Client: Which surface of the target, a bacterial polysaccharide pyruvyl transferase domain-containing protein, does my minibinder cover?

Target: MAGSRPPANPPPAMDPNGKTAVLVVNGFNGLGLHTLFNVVRLFGEQFRNYVFVQVGVIDAGNFKGQAEVEALHNKIDHENQRYVDYMRGEGFYAQSITSTGIDVISEVENIGKDIIKRFPGVVFFGGQVVFEKETFFTKWLHNYTVFALQRRLYNHGIPFLVMPIRV

Starting binder: MSEQEKALIRLLRISHKFLIVFEELQEVLEKYEGKDSKKAKKEKKKKIKKLEKRPEKALEEFFKQQEKDFAKMERARRQ

Modelled complex:
Amino acid sequence: MAGSRPPANPPPAMDPNGKTAVLVVNGFNGLGLHTLFNVVRLFGEQFRNYVFVQVGVIDAGNFKGQAEVEALHNKIDHENQRYVDYMRGEGFYAQSITSTGIDVISEVENIGKDIIKRFPGVVFFGGQVVFEKETFFTKWLHNYTVFALQRRLYNHGIPFLVMPIRV
Amino acid sequence: MSEQEKALIRLLRISHKFLIVFEELQEVLEKYEGKDSKKAKKEKKKKIKKLEKRPEKALEEFFKQQEKDFAKMERARRQ
Repeated sequence: MAGSRPPANPPPAMDPNGKTAVLVVNGFNGLGLHTLFNVVRLFGEQFRNYVFVQVGVIDAGNFKGQAEVEALHNKIDHENQRYVDYMRGEGFYAQSITSTGIDVISEVENIGKDIIKRFPGVVFFGGQVVFEKETFFTKWLHNYTVFALQRRLYNHGIPFLVMPIRV
Repeated sequence: MSEQEKALIRLLRISHKFLIVFEELQEVLEKYEGKDSKKAKKEKKKKIKKLEKRPEKALEEFFKQQEKDFAKMERARRQ
């Protein structure tokens, strides 16, 4: 993320009268960044609070998996902090929620039920790459964790908006 | 209605169209589960292709409008 600024000091406080944008991300990458930038560009000051949610997938394991789980968690924390630092530098409240689990959809569902109790005016966002050619669009519909999340959160009355990102 | 509210509604609408397509795709997959005849495979493939094409026009309209929305937001920031 070229041109990022250091977070404000002190970091901006949560605005209890503002709306909260929750971005479900999978790594620190172009899809996550374009989703964030589009939310900011489209909605400006409508969202005052930003929460970044990332769930790392783990194999069902035992003691052999513990060090790997910790490393995954640390990697994800680092990725999330980059999003958080960027948004704090832009003057918004920001935090991250890092989790690891076997079932990403269930983990995000549980986090979502907690988030709506903790933050005002919650709207979830997930990005989805859309290719110009029809064949790439077909592949999008077959591999759609984001749509499964949308359905699950909708069943709880939690708005989840899919942001199409054209490549 | 503010420009931001209009943009949110447009995003909600395109997001809802994708959810509908996703749900219909699941129904097709369930309907043809375990059906391996040549006729069944051809019907399944045809139905899936139709579903995949449905949101194309809506997506093009969404992206065209998004460019307009970005331009509006940029002008508002300048004055």

Consultant: Its two helices cover a largely hydrophobic patch of helices and strands, with polar residues among them. All structures and binding outcomes here are computed, with no experimental measurement behind them.

Client: Binder Glu52 hydrogen-bonds to target Thr138 and His142, and binder Phe62 touches target Pro164. With Glu52 to Ser and Phe62 to Ile, is predicted binding stronger or weaker?

Consultant: Weaker, in the model. Neither new residue keeps a steady contact, and the binder shifts. Shorter reach may explain it, though the substitutions cannot be judged separately.

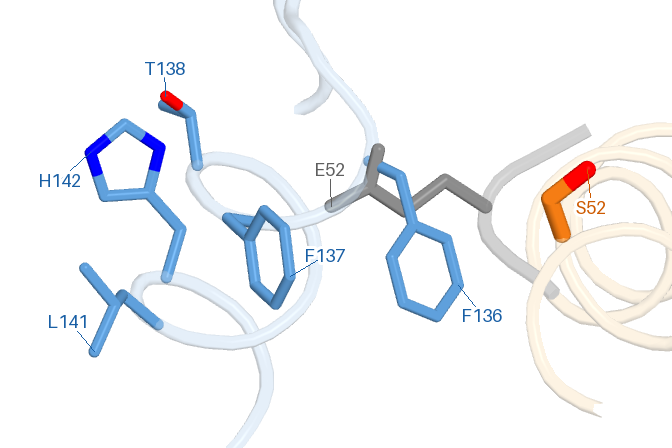
Glu52 to Ser near target Thr138 and His142, with the old side chain gray, the new orange and target residues blue. Here and below, any dashes link polar atoms that lie close in one sampled model; the discussion ignores those that don't recur across predictions.

Client: Does Glu52 to Asp alone, at that hydrogen-bonding position, leave the target bound more firmly in the model?

Consultant: No, far less firmly, with no reliable pose predicted. Aspartate keeps the charge but is one carbon shorter, so reach probably matters.

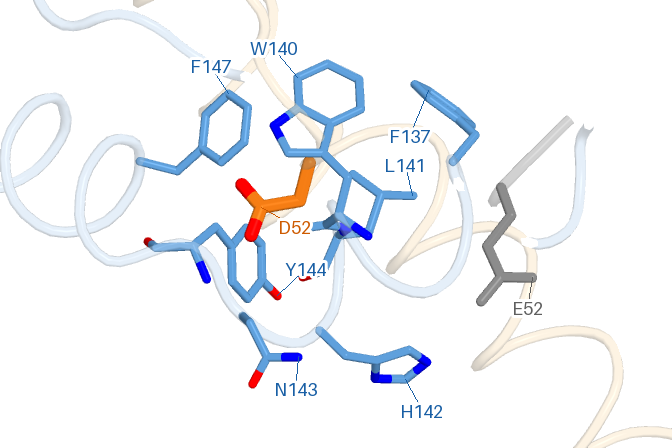
Glu52 to Asp, overlaid on the parent pose near target Leu141 and His142.

Client: Binder Leu19 meets target Gln150 and Arg151, while binder Gln26 grazes Tyr144 and Arg151. Does Leu19 to Ile with Gln26 to Gly gain or lose predicted affinity?

Consultant: Neither; predicted affinity is conserved. Ile19 keeps only Gln150, and Gly26 has no steady partner. The binder shifts, and new contacts elsewhere may offset the losses. The parent sequence stays.

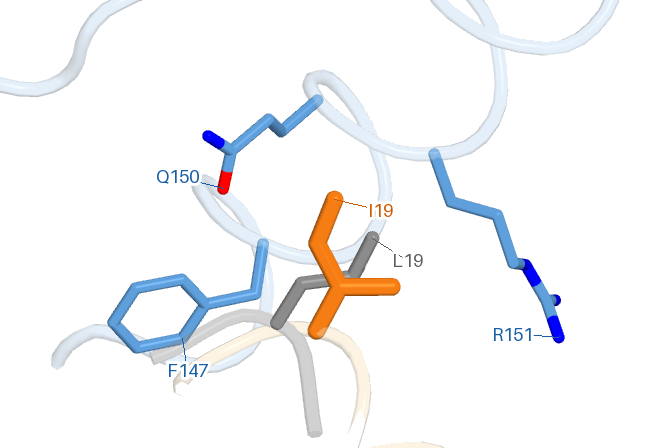
Leu19 to Ile beside target Gln150 and Arg151.

Client: Binder Phe18 rests against target Trp140, Phe147 and Pro164. Pick the word for Phe18 to Leu's modelled binding: stronger or weaker?

Consultant: Much weaker, and the model cannot place the binder confidently. Leucine is hydrophobic too, but probably cannot replace a broad aromatic face among these rings.

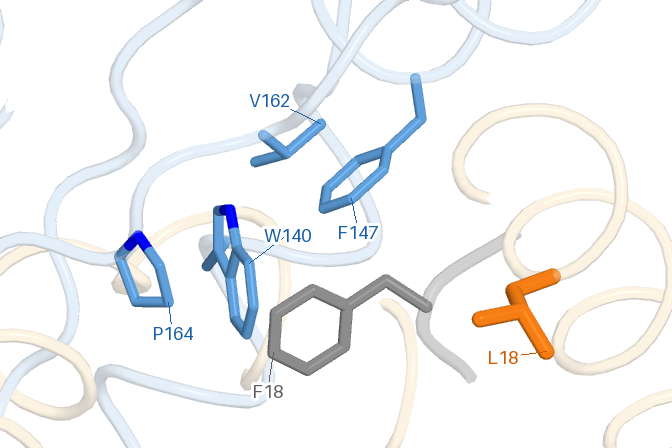
Phe18 to Leu, overlaid on the parent pose near target Trp140, Phe147 and Pro164.

Client: Binder Gln4 touches target Phe43 and Gln46; binder Phe70 touches Asn38, Arg41 and Leu42. I'm curious whether Gln4 to Trp with Phe70 to Asn is predicted to hold more firmly.

Consultant: No, about as firmly by prediction, so neither is kept. Trp4 retains both partners, while Asn70 only brushes Arg41. Binder Ala7 and Gln66 pick up contacts nearby, perhaps compensating.

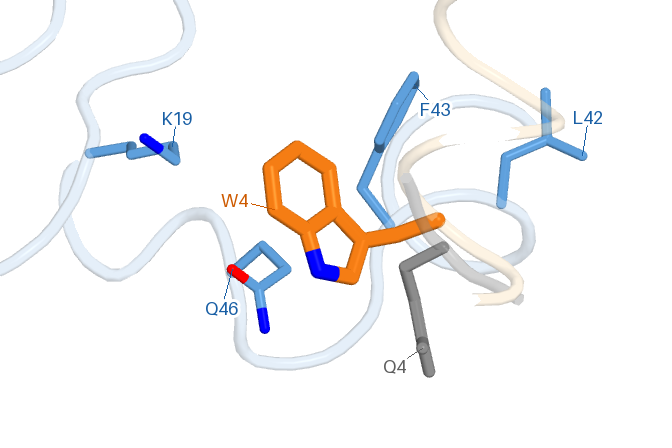
Gln4 to Trp beside target Phe43 and Gln46.

Client: Binder Ala7 skims target Leu42 and Phe43, and binder Leu59 lies against Val130, Phe137 and Pro164. Explain whether Ala7 to Val with Leu59 to Lys gains or loses computed affinity.

Consultant: It loses heavily in the prediction, with no dependable pose. Valine may crowd the interface, or a positive charge may suit position 59 poorly; the pair leaves this unresolved.

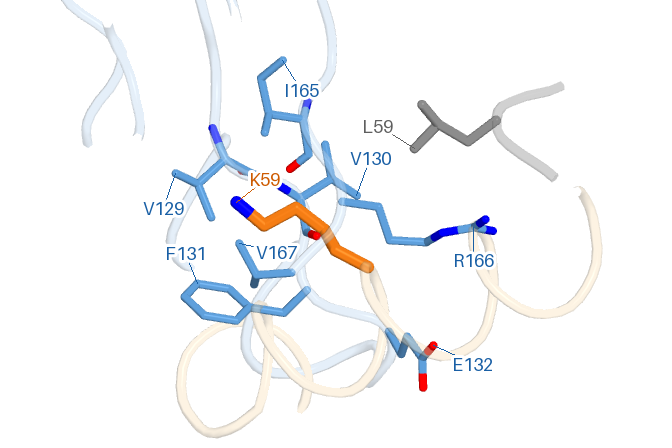
Leu59 to Lys, overlaid on the parent pose near target Val130 and Arg166.

Client: Binder Leu51 makes only slight contact with target Leu141. Is Leu51 to Phe predicted to bind more strongly or more weakly?

Consultant: Far more weakly, and the predicted placement is uncertain. So slight a contact does not explain this; the ring might disturb the binder's own packing.

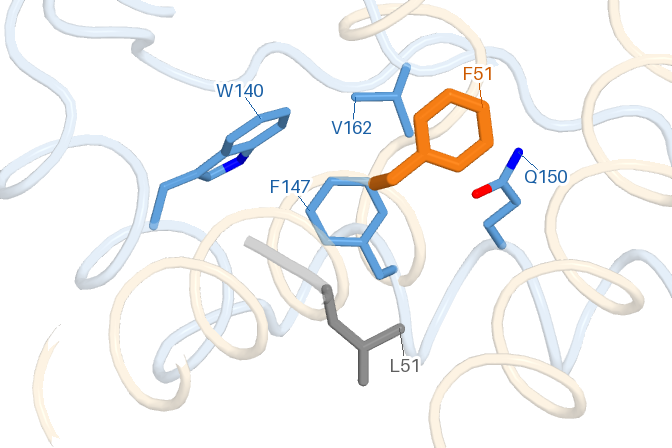
Leu51 to Phe, overlaid on the parent pose near target Trp140 and Phe147.

Client: Binder Leu8 sits against target Phe43. Does Leu8 to Arg give a firmer modelled hold?

Consultant: No, a far looser one is predicted, without a trustworthy pose. Burying a charge against this hydrophobic surface is probably costly.

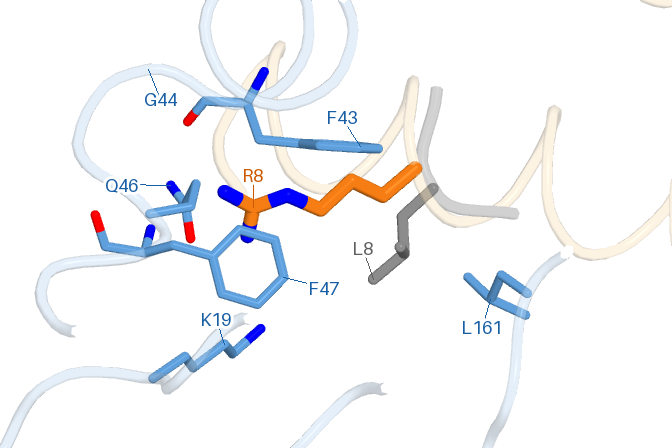
Leu8 to Arg, overlaid on the parent pose near target Phe43, Phe47 and Leu161.

Client: Back to binder Phe62, on target Pro164. Does Phe62 to Val alone gain or lose predicted affinity?

Consultant: Predicted affinity drops sharply, and no clear pose emerges. Aromatic rings stack well on proline, which valine, like isoleucine earlier, probably cannot match. Why that earlier pair suffers less is unclear.

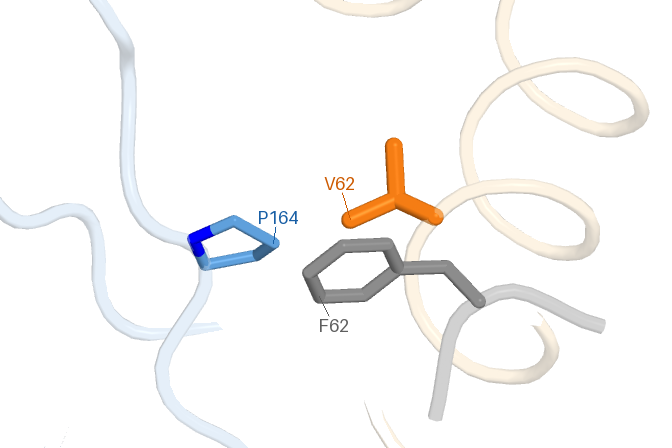
Phe62 to Val beside target Pro164.

Client: Binder Phe22 contacts target Tyr144 and Phe147, and binder Leu59 meets Val130, Phe137 and Pro164. With Phe22 to Ile and Leu59 to Asn, is computed binding stronger or weaker?

Consultant: Much weaker, and the model finds no convincing arrangement. Losing aromatic packing at position 22 is a plausible cause, but Asn59 may contribute.

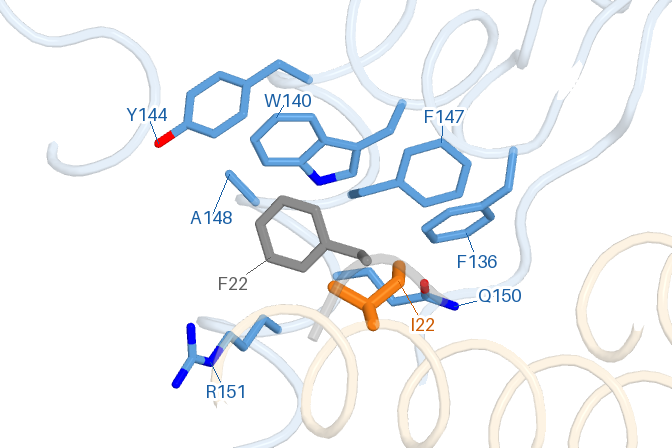
Phe22 to Ile beside target Tyr144 and Phe147.

Client: What about Phe70 to Ile alone, against target Asn38, Arg41 and Leu42? Is the target predicted to be held more firmly?

Consultant: No, about as firmly in the model, so the parent sequence stands. Ile70 keeps Arg41 and Leu42. Together with the asparagine variant, this suggests the ring is dispensable.

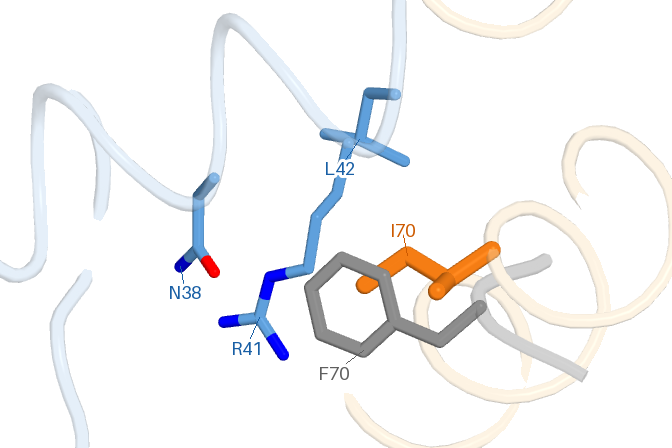
Phe70 to Ile beside target Asn38, Arg41 and Leu42.

Client: Binder Lys53 forms a salt bridge with target Glu134. Does Lys53 to Tyr gain or lose modelled affinity?

Consultant: It loses a great deal, and the modelled pose is unreliable. Tyrosine cannot supply the positive charge, which may also offset repulsion between binder Glu56 and target Glu134.

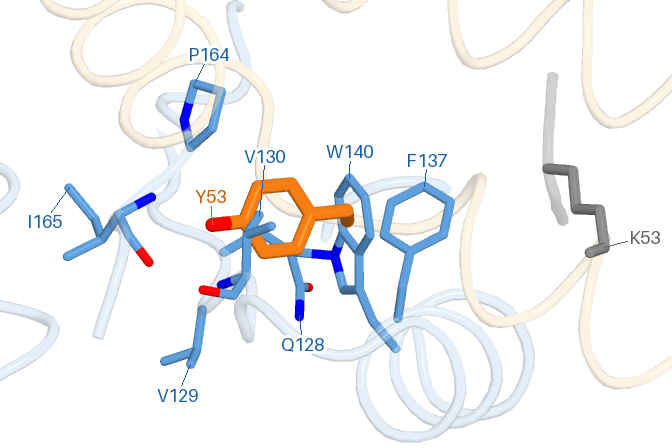
Lys53 to Tyr, overlaid on the parent pose near target Val130 and Phe137.

Client: Binder Leu51 and Arg77 only graze target Leu141 and Arg41, respectively. For Leu51 to Ala with Arg77 to Asn, is predicted binding stronger or weaker?

Consultant: Far weaker, with no settled pose predicted. The contacts offer little explanation. Both Leu51 variants fare badly, hinting at a structural role, though Asn77 could matter here.

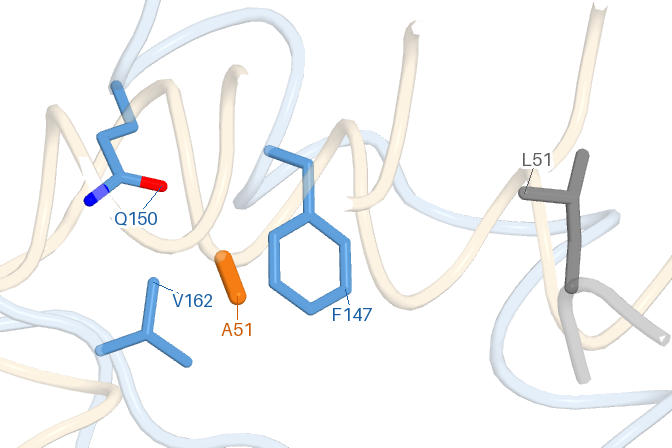
Leu51 to Ala, overlaid on the parent pose near target Phe147 and Val162.

Client: I'm curious whether Leu59 to Glu, replacing the leucine against target Val130, Phe137 and Pro164, is predicted to bind more firmly.

Consultant: Yes, far more firmly by prediction, and it becomes the parent sequence. The binder shifts, and Glu59 hydrogen-bonds to target Gln128, forms a salt bridge with Lys139 and still touches Val130. These gains apparently outweigh the like charge of nearby target Glu134. Neither lysine nor asparagine could make that bridge, although both come with second substitutions.

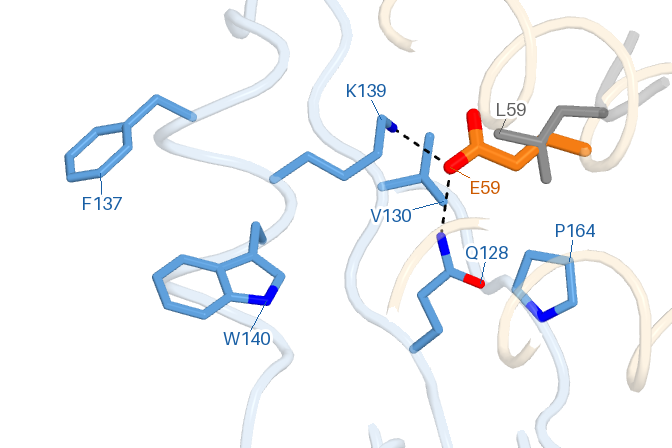
Leu59 to Glu beside target Gln128, Val130 and Lys139.

Client: Binder Ser15 hydrogen-bonds to target Gln150 and the Val162 backbone; binder Met73 touches Leu42. Does Ser15 to Thr with Met73 to His gain or lose predicted affinity against this new parent?

Consultant: It loses substantially in the model, leaving the pose in doubt. Threonine's extra methyl may crowd the hydrogen bonds, or the more polar histidine may suit Leu42 poorly.

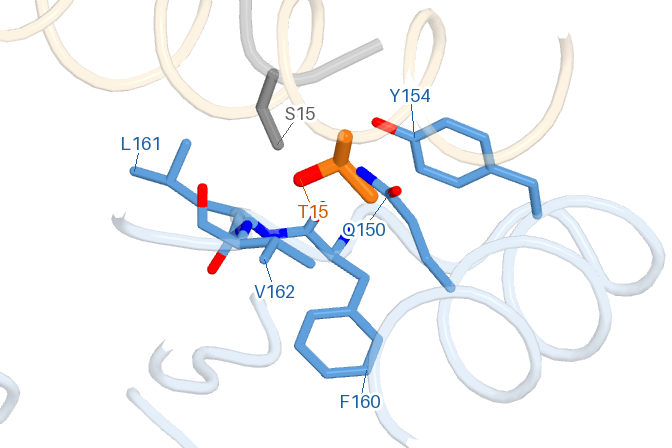
Ser15 to Thr, overlaid on the parent pose near target Gln150 and Val162.

Client: Binder Phe63 leans on target Pro164 and Arg166. Is Phe63 to Leu stronger or weaker in predicted binding?

Consultant: Weaker, as modelled. Leu63 keeps Arg166 but loses Pro164, suggesting that the larger ring is needed to span both.

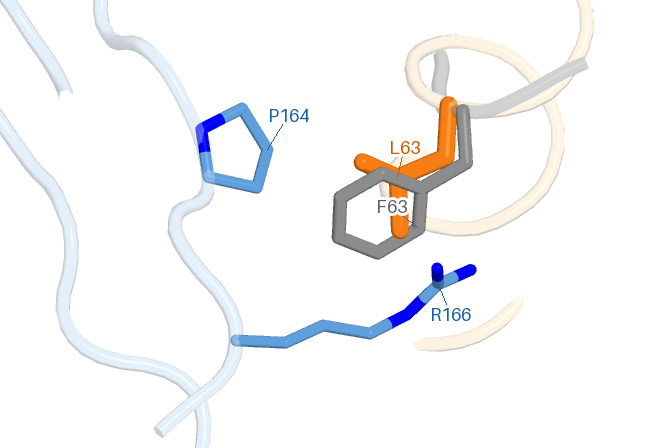
Phe63 to Leu beside target Pro164 and Arg166.

Client: Binder Gln4 touches target Phe43 and makes a backbone hydrogen bond with Gln46, while binder Met73 meets Leu42. Does Gln4 to Glu with Met73 to Ile give a firmer predicted hold?

Consultant: Yes, a firmer one is predicted, and both enter the parent sequence. Each keeps its partners, so direct contacts do not explain the gain, and neither earns separate credit. Elsewhere, binder Glu5 reaches target Gln46, Phe22 reaches Ala148, and Ser15 regains a backbone hydrogen bond with Gln150, which may help.

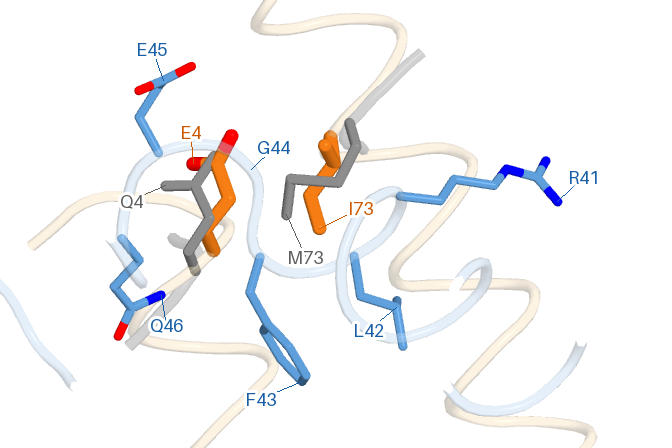
Gln4 to Glu and Met73 to Ile near target Leu42, Phe43 and Gln46.

Client: Binder Gln66 now rests on target Leu42. Does Gln66 to Met gain or lose computed affinity?

Consultant: Neither; computed affinity is about the same, and the parent sequence stays. Met66 also touches Leu42, so added hydrophobicity seems to offer little here.

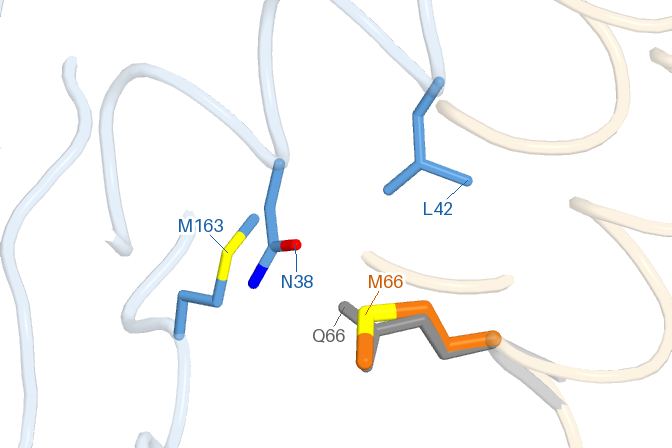
Gln66 to Met beside target Leu42.

Client: Which design comes out best overall?

Consultant: The one carrying Leu59 to Glu, Gln4 to Glu and Met73 to Ile. It is predicted to bind far better than the start, with a confidently modelled interface.

Its sequence is: MSEEEKALIRLLRISHKFLIVFEELQEVLEKYEGKDSKKAKKEKKKKIKKLEKRPEKAEEEFFKQQEKDFAKIERARRQ

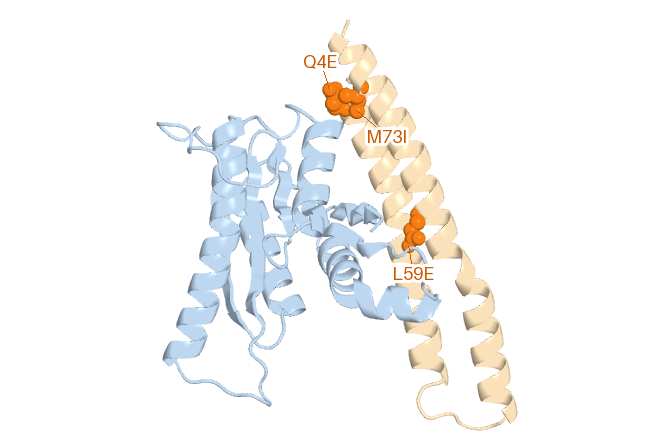
The final complex, with the target pale blue, the binder pale orange and the changed side chains as orange spheres.

Client: So what does this target want from a binder?

Consultant: The predictions favor aromatic rings at binder position 18, against target Phe147, and at 62 and 63, around Pro164. They favor leucine at 8, against target Phe43, and above all glutamate at 59, facing Gln128 and Lys139. Paired substitutions tentatively support keeping binder Phe22 and Ser15, and adopting Glu4 with Ile73. Binder positions 66 and 70 appear more tolerant.

They argue against shrinking the rings at 18, 62 and 63, putting arginine at 8, shortening Glu52, or swapping Lys53 for tyrosine. Binder Leu51 also seems best left alone, since a residue with little target contact can still matter.